The binder covers a mostly helical surface on a phosphorelay intermediate protein from Kickxellaceae. Phenylalanines and leucines form a hydrophobic patch there, bordered by loops and helical stretches rich in aspartate and glutamate.

The target sequence: MSNNSERDHSDSEDDEDDLSNEILDLDAFNQLLSMDDDTDEDYEFSREIVQSYLEQAKSTFADMDQALSVKDLSKLSSLGHFLKGSSATIGVKKVQECCKHIQFLGKLHNMDGQGSVDEDEALKLIAKELRIGKEEYVKANEFLGFFYETDFTDGDDAKDPSD

The starting binder, a nanobody: QLQLVESGGGLVQPGGSLRLSCEASGFKFKNPMMAWYRQAPGKQRELVAFIFGSIFIKYADSVKGRFTISRDNAKNTVYLQMNSLRPEDTAIYYCAKALYFFTDDGKAYWGKGTPVTVSS

Structure prediction before any mutation:
Amino acid sequence: MSNNSERDHSDSEDDEDDLSNEILDLDAFNQLLSMDDDTDEDYEFSREIVQSYLEQAKSTFADMDQALSVKDLSKLSSLGHFLKGSSATIGVKKVQECCKHIQFLGKLHNMDGQGSVDEDEALKLIAKELRIGKEEYVKANEFLGFFYETDFTDGDDAKDPSD
Amino acid sequence: QLQLVESGGGLVQPGGSLRLSCEASGFKFKNPMMAWYRQAPGKQRELVAFIFGSIFIKYADSVKGRFTISRDNAKNTVYLQMNSLRPEDTAIYYCAKALYFFTDDGKAYWGKGTPVTVSS
Repeated sequence: MSNNSERDHSDSEDDEDDLSNEILDLDAFNQLLSMDDDTDEDYEFSREIVQSYLEQAKSTFADMDQALSVKDLSKLSSLGHFLKGSSATIGVKKVQECCKHIQFLGKLHNMDGQGSVDEDEALKLIAKELRIGKEEYVKANEFLGFFYETDFTDGDDAKDPSD
Repeated sequence: QLQLVESGGGLVQPGGSLRLSCEASGFKFKNPMMAWYRQAPGKQRELVAFIFGSIFIKYADSVKGRFTISRDNAKNTVYLQMNSLRPEDTAIYYCAKALYFFTDDGKAYWGKGTPVTVSS
């Protein structure tokens, strides 16, 4: 059995049936799919929204790398806030969570909201969250590509190795 | 034109087994979201099993451990293996191409259904 999940046991007793929830918030994603015409078998409208999100997320991660390299915490917080919101719209919940953490840490707040951190600690934690967010972005990109039967990698990685 | 043709229903004694098949044609996608629903007399239609890809599988609590959904992409066919059947499993079973993940709201492309009766 493939173990692709980081599920928390606090939620449901049927965790094996919920492996899909490790990549997407399926309630949010279903809401996005509902914007397509019920007769549109290839979900064209939501596919375009997903493509735009994936392109913007890739660009935003690159901007975060740059902001991190110059220790621009204010920029990191702003970029985290932006990508958190767009990730929530698609349902990419693990990227959303990483971006929420980056948003708070960029304001020198703890990720749990219970105080503050100094600049050096914030930068270290942001670097970790950014690495995790990029890894989760790749998983979401692969799942969404499989769902829409579309290559969202835009030619940079012209072939997904899983193909 | 999308078509869903169920087969394999029938009369069976409690404790018996049936294998339902759903042959599909006219899909745009190679891997559509597929499901089995059932409707017993006087009851609302309910999700029995859902499959998307190789790892997105969900069962109704009432059939977990007894029913298995599977898919043969080469034949464009979805199966429902029903074991340890009970009188409460008596229903018309519908194959469906689902529009959303794991929903009971009935938005799907429906087959005509295949009746299953579990009775001594």

All structures and binding effects here are computed, not measured, and may be mistaken. Residues are numbered sequentially along each chain, without an antibody numbering scheme.

At the start, the binder's Met33, Phe52, Phe56 and Phe101 cover the patch around target Phe143, Phe146 and Phe147. CDR1 runs along target Glu149, and binder Lys107 forms a salt bridge with target Asp38. Each candidate is made from and compared with the reference, the best design so far, initially the starting nanobody.

## Candidate 1

What does K28S+F29H+F56Y, spanning CDR1 and CDR2, do to binding?

It is predicted to be neutral, so the reference stays. Binder Ser28 hydrogen-bonds to target Glu41 and Asp42, which lysine only grazed. In a shifted pose, binder His29 bonds to the target's Glu41 backbone but gives up packing against Tyr43 and Tyr148, while binder Tyr56 loses target Phe143. The polar gains may offset the lost aromatic contacts.

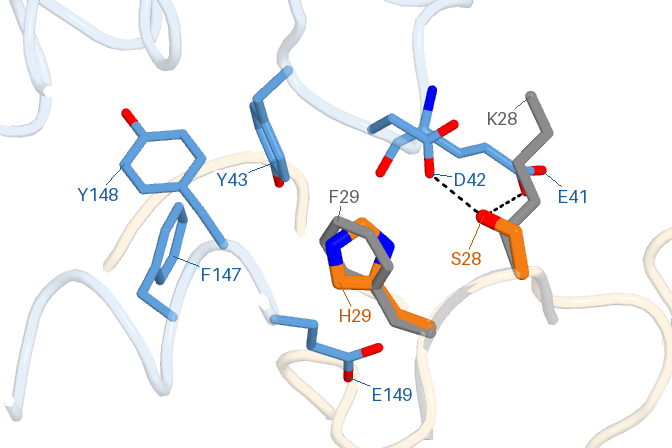
F29H+K28S near target Glu41, Asp42 and Tyr43, with the old binder laid onto the new pose, old side chains gray, new ones orange and target residues blue. Each close-up shows one of several predicted models, with close polar atoms joined by dashes; the text follows the consensus of the predictions, so the two can differ.

## Candidate 2

How does the CDR1 replacement K30R fare?

The prediction is that it is harmless, but it is not kept. Both residues hydrogen-bond to target Glu149 through their backbone, and arginine preserves the positive charge beside this acidic residue.

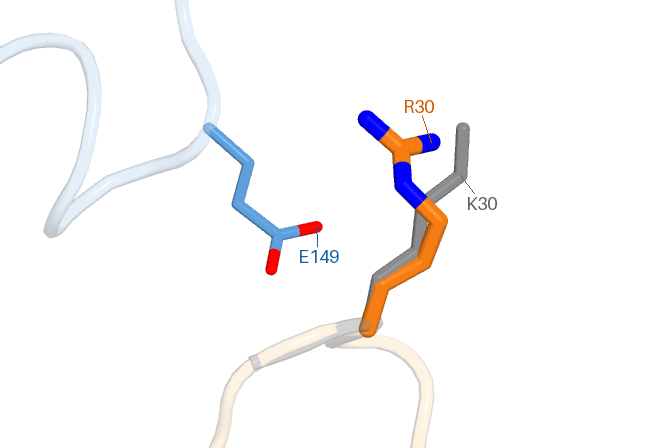
K30R beside target Glu149.

## Candidate 3

What follows from F52G+Y100F+F101W in CDR2 and CDR3?

The set is predicted to be strongly deleterious and is dropped. In the reference, binder Phe52 lies against target Phe143, Phe146 and Phe147, binder Tyr100 against target Leu33 and Ser34, and binder Phe101 among target Leu26, Phe29, Phe143 and Phe147. The candidate cannot be placed reliably. Glycine may leave a cavity and tryptophan may crowd its site, but their effects cannot be separated.

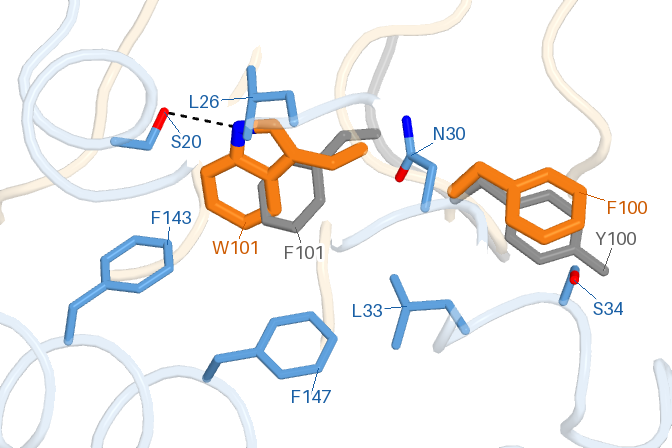
F101W+Y100F with target Leu26, Asn30, Leu33, Phe143 and Phe147.

## Candidate 4

How does K28D+F29L+Y109F, in CDR1 and CDR3, compare with the reference?

It is predicted to be very harmful and is discarded. Binder Phe29 had rested against target Asp42, Tyr43, Tyr148 and Glu149, while binder Lys28 and Tyr109 only brushed the acidic loop around target Glu41. No dependable complex emerges, so repulsion of the new aspartate and loss of the ring at binder position 29 remain possibilities only.

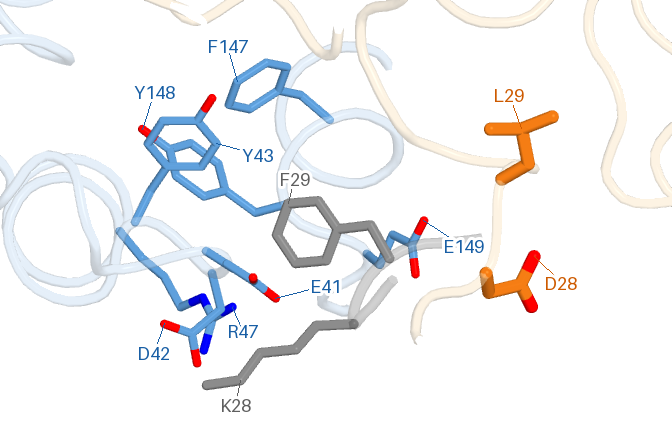
F29L+K28D laid onto the earlier pose, near target Glu41, Asp42, Tyr43 and Glu149.

## Candidate 5

What happens with F29E alone?

This replacement is predicted to be deleterious, and phenylalanine stays. The ring's packing gives way to faint contact with target Glu41 and Glu149, probably because a carboxylate is unwelcome between acidic neighbors. The binder shifts and brings its Ile55 onto target Phe143 and Phe146, without making up the loss.

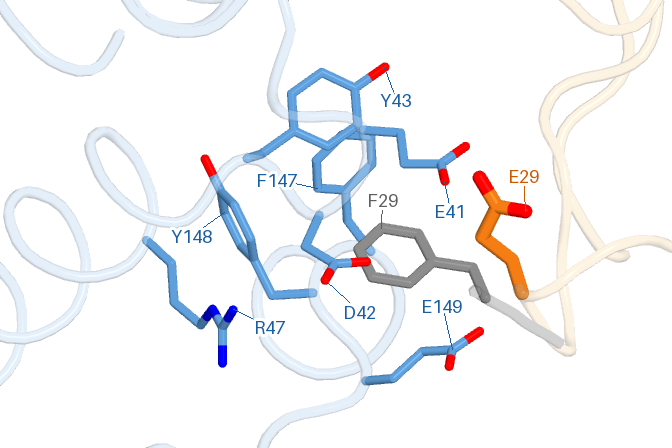
F29E among target Glu41, Asp42, Tyr43, Tyr148 and Glu149.

## Candidate 6

Does G26L, early in CDR1, make a difference?

Its predicted effect is neutral, leaving the reference unchanged. Glycine and leucine alike hardly reach target Glu41, so the added bulk finds little to rest on. Elsewhere, binder Lys64 gains a salt bridge to target Glu16, and binder Phe29 loses its packing with target Tyr148.

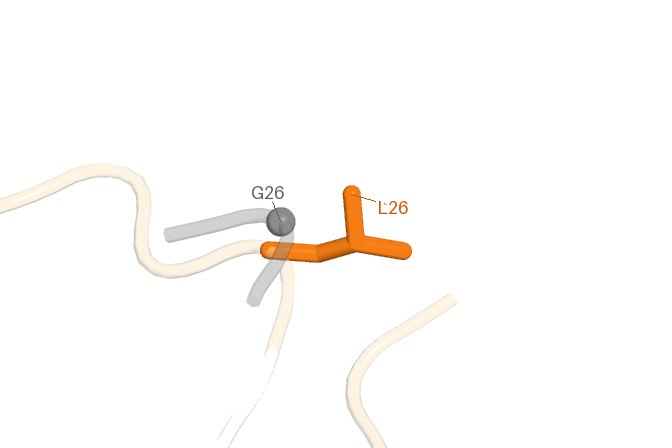
G26L, with no target residue near enough to be drawn.

## Candidate 7

What is the effect of K28H+F29N+F52D, across CDR1 and CDR2?

The combination is predicted to be severely deleterious and is set aside. It removes the binder rings that met target Tyr43 and Tyr148 at one site and Phe143, Phe146 and Phe147 at another, and yields no trustworthy pose. Burying aspartate against phenylalanines is plausibly costly, though all three replacements could contribute.

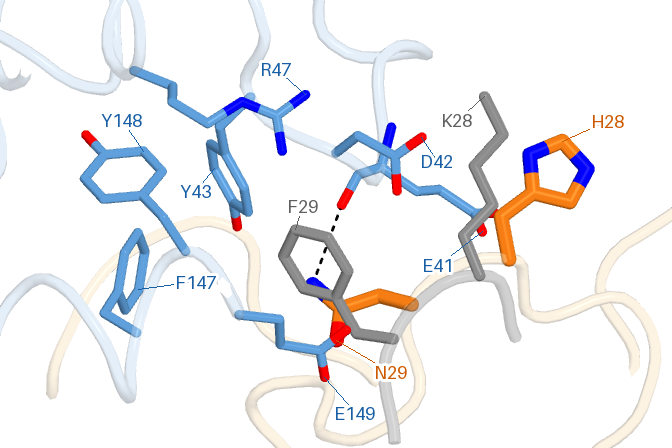
F29N+K28H with target Glu41, Asp42, Tyr43 and Glu149.

## Candidate 8

How does binding respond to K30N in CDR1?

Asparagine is predicted to be harmful here, so lysine remains. The backbone hydrogen bond to target Glu149 survives, and the contacts do not explain the decline. Since arginine is tolerated, a positive charge near this acidic surface may be what matters.

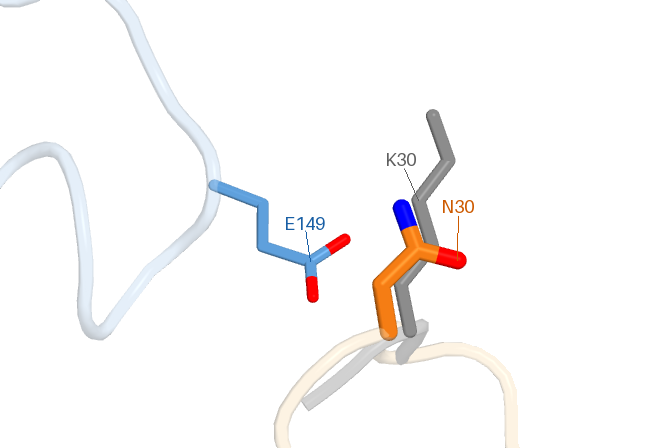
K30N next to target Glu149.

## Candidate 9

And what of N31E, one position along?

It is predicted to be deleterious and is not adopted. Like asparagine, binder Glu31 leans on target Phe146 and bonds through its backbone to target Glu149. With the contacts unchanged, charge repulsion from Glu149 is a reasonable inference.

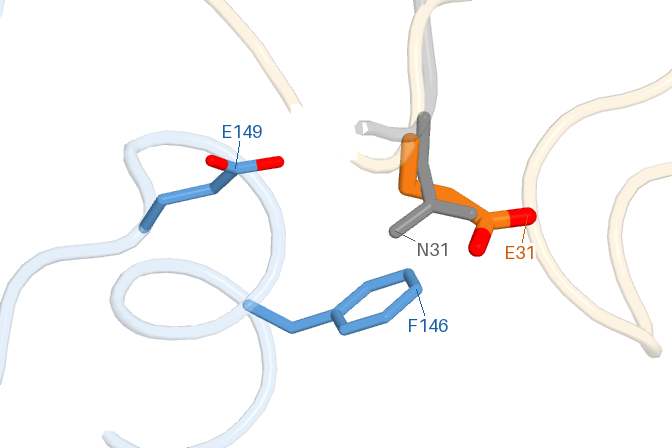
N31E with target Phe146 and Glu149.

## Candidate 10

Where does N31G+F101R+K107P, in CDR1 and CDR3, leave the design?

These replacements are predicted to be highly harmful together, and none is kept. The binder's placement becomes uncertain. Glycine removes the side chain beside target Phe146, arginine puts a charge where binder Phe101 met hydrophobic residues, and proline cannot retain the salt bridge to target Asp38. Any of these might be responsible.

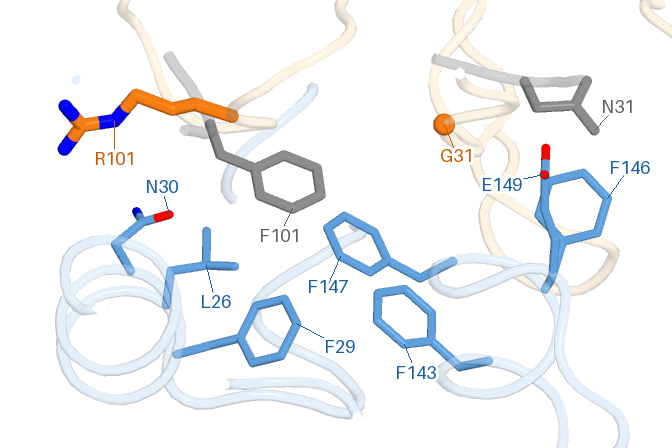
F101R+N31G with target Leu26, Phe29, Phe143, Phe146 and Phe147.

## Candidate 11

What comes of adding a hydroxyl in CDR1 with F29Y?

The replacement is predicted to be harmless, and the reference stands. In a shifted pose, binder Tyr29 keeps the ring's old partners, adds target Glu41, and hydrogen-bonds to target Arg47 and the Asp42 backbone. The new bonds may only repay the cost of taking the hydroxyl out of water.

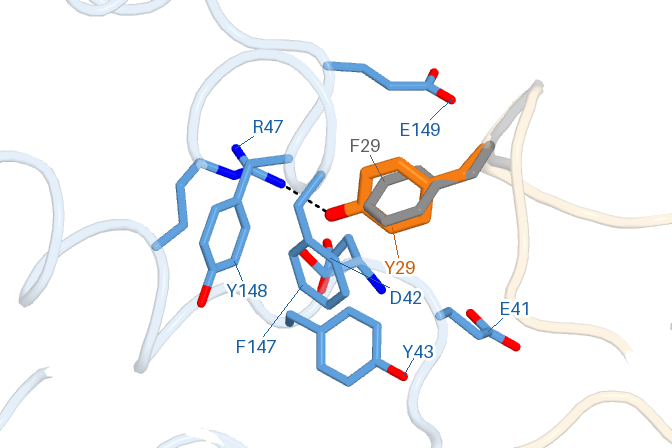
F29Y among target Glu41, Asp42, Tyr43, Arg47 and Tyr148.

## Candidate 12

How does K28Y+I57H+F101N, with a replacement in each CDR, turn out?

It is predicted to be strongly deleterious and goes no further. Binder Lys28 and Ile57 had only marginal contacts, the latter with target Asp17, whereas binder Phe101 sat within the hydrophobic patch. Losing that ring is the likeliest cause, but it is not tested alone, and there is no reliable pose to inspect.

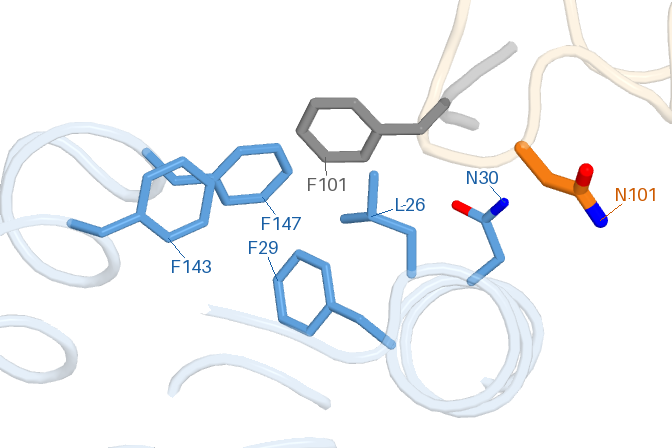
F101N laid onto the earlier pose, with target Leu26, Phe29, Asn30, Phe143 and Phe147.

## Candidate 13

What does F29R+F102L+Y109H, in CDR1 and CDR3, bring?

The set is predicted to be beneficial and becomes the reference. Binder Arg29 hydrogen-bonds to the backbones of target Glu41 and Phe147 and lies against Glu41, Tyr43 and Glu149, giving up the ring's packing with Asp42 and Tyr148. A long, positive side chain plausibly suits this acidic rim.

Binder Leu102 and His109 make no lasting contact, whereas Phe102 had rested on target Leu26 and Tyr109 had skimmed the target's Asp38 loop. As the pose shifts, binder Lys28 gains a backbone hydrogen bond to target Glu41, and binder Ile55 meets target Phe143. The credit belongs to the three replacements jointly.

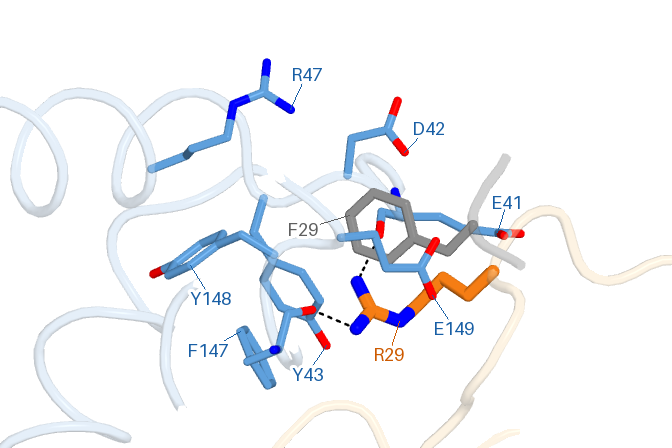
F29R with target Glu41, Tyr43, Phe147 and Glu149.

## Candidate 14

On this new reference, what is the result of I55L+Y59R+L99M in CDR2 and CDR3?

The result is predicted to be neutral, and nothing is carried forward. Binder Leu55 covers target Phe143 and Phe146 as isoleucine did. Binder Met99 retains both the packing with target Asp38 and the backbone bond to target Tyr43. Binder Arg59 loses only tyrosine's glancing contact with target Asp15 and Asp17.

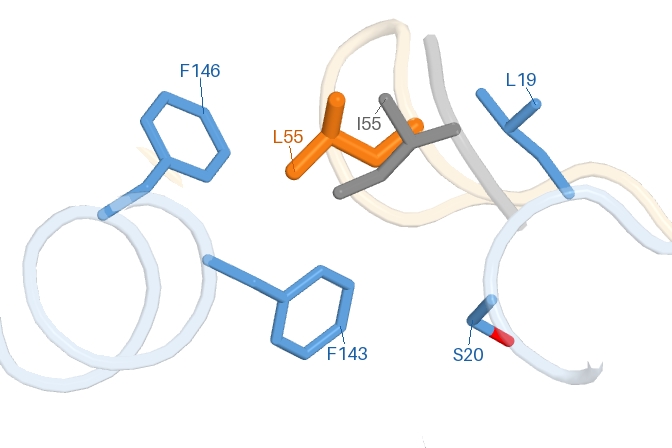
I55L near target Phe143 and Phe146.

## Candidate 15

How does R29F+N31R+I55D, in CDR1 and CDR2, perform?

It is predicted to be harmful, so the reference holds. The restored binder Phe29 loses arginine's hydrogen bonds and finds no stable partner, and binder Asp55 abandons target Phe143 and Phe146. Binder Arg31 bonds to the target's Phe146 backbone and rests on Glu149, but lacks asparagine's backbone bond to it. Binder Lys28 and Lys30 also lose packing, which suggests a general loosening of CDR1.

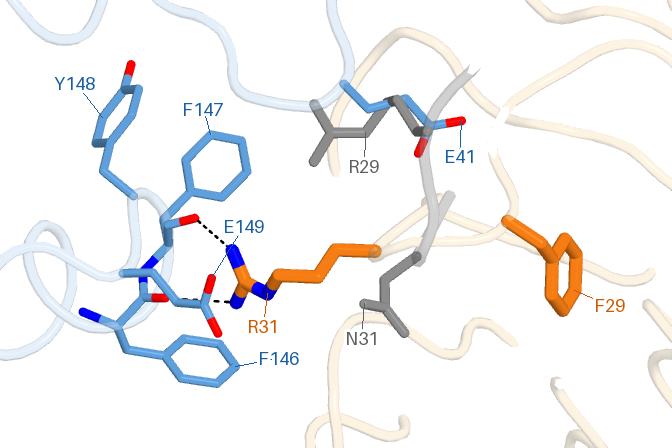
R29F+N31R near target Glu41, Phe146 and Glu149, with the old binder laid onto the new pose.

## Candidate 16

What happens when F52M exchanges a CDR2 ring for a flexible chain?

Methionine is predicted to be helpful, and this candidate becomes the reference. It touches the same target residues, Phe143, Phe146 and Phe147, so its partners alone do not explain the gain. It may fit among the rings more easily while staying hydrophobic. Binder Lys28 also acquires a salt bridge with target Asp42.

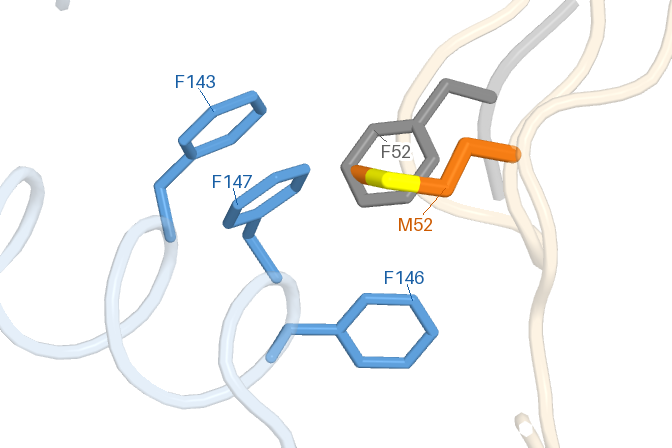
F52M against target Phe143, Phe146 and Phe147.

## Candidate 17

What does restoring the original CDR3 residue with L102F do?

The reversal is predicted to be deleterious, and leucine is retained. Binder Phe102 presses against target Leu26, which leucine scarcely reaches, so extra contact accompanies a poorer outcome. The ring may strain the neighboring loop, though the contacts do not show this. The result suggests that F102L contributed to the gain in candidate 13.

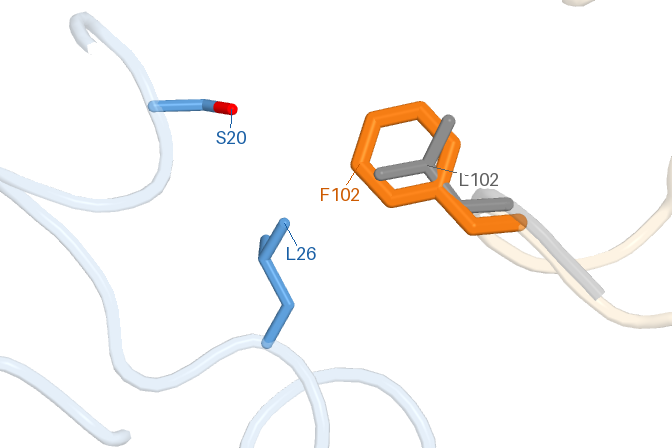
L102F near target Ser20 and Leu26.

## What the target wants

The best design overall is candidate 16, which carries F29R+F52M+F102L+Y109H. It is predicted to bind far better than the starting nanobody, with a confidently modelled interface.

Its sequence: QLQLVESGGGLVQPGGSLRLSCEASGFKRKNPMMAWYRQAPGKQRELVAFIMGSIFIKYADSVKGRFTISRDNAKNTVYLQMNSLRPEDTAIYYCAKALYFLTDDGKAHWGKGTPVTVSS

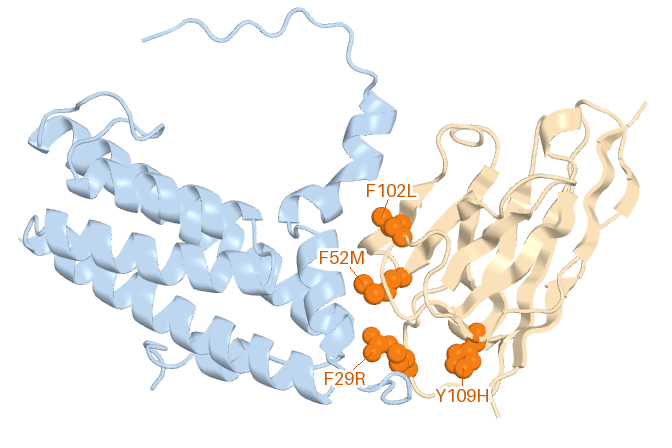
The whole final complex, with the target pale blue, the binder pale orange and side chains that differ from the start as orange spheres.

The predictions favor hydrophobic cover for target Phe143, Phe146 and Phe147, supplied by binder Met33, Met52, Ile55, Phe56 and Phe101. Methionine is preferred to phenylalanine at binder position 52, and leucine appears acceptable at 55. In CDR3, binder Tyr100 lies along target Asn30, Leu33 and Ser34, while the backbones of binder Leu99 and Phe101 bond to target Tyr43 and Asn30 respectively. Binder position 102 does better with leucine than with phenylalanine, despite touching less.

Around that core, the predictions favor positive side chains facing the acidic rim. Binder Lys28, Lys58, Lys64 and Lys107 pair with target Asp42, Asp18, Asp17 and Asp38 respectively. In CDR1, the favored pattern is arginine at 29, though it was never tested alone, lysine or arginine at 30, and asparagine at 31.

The predictions argue against glutamate at binder positions 29 and 31, and against trading the charge at 30 for asparagine. Every candidate that replaces binder Phe101, or puts glycine or aspartate at 52, fares far worse. Each of those carries other replacements too, but the cautious choice is to keep Phe101 and a sizeable hydrophobic side chain at 52.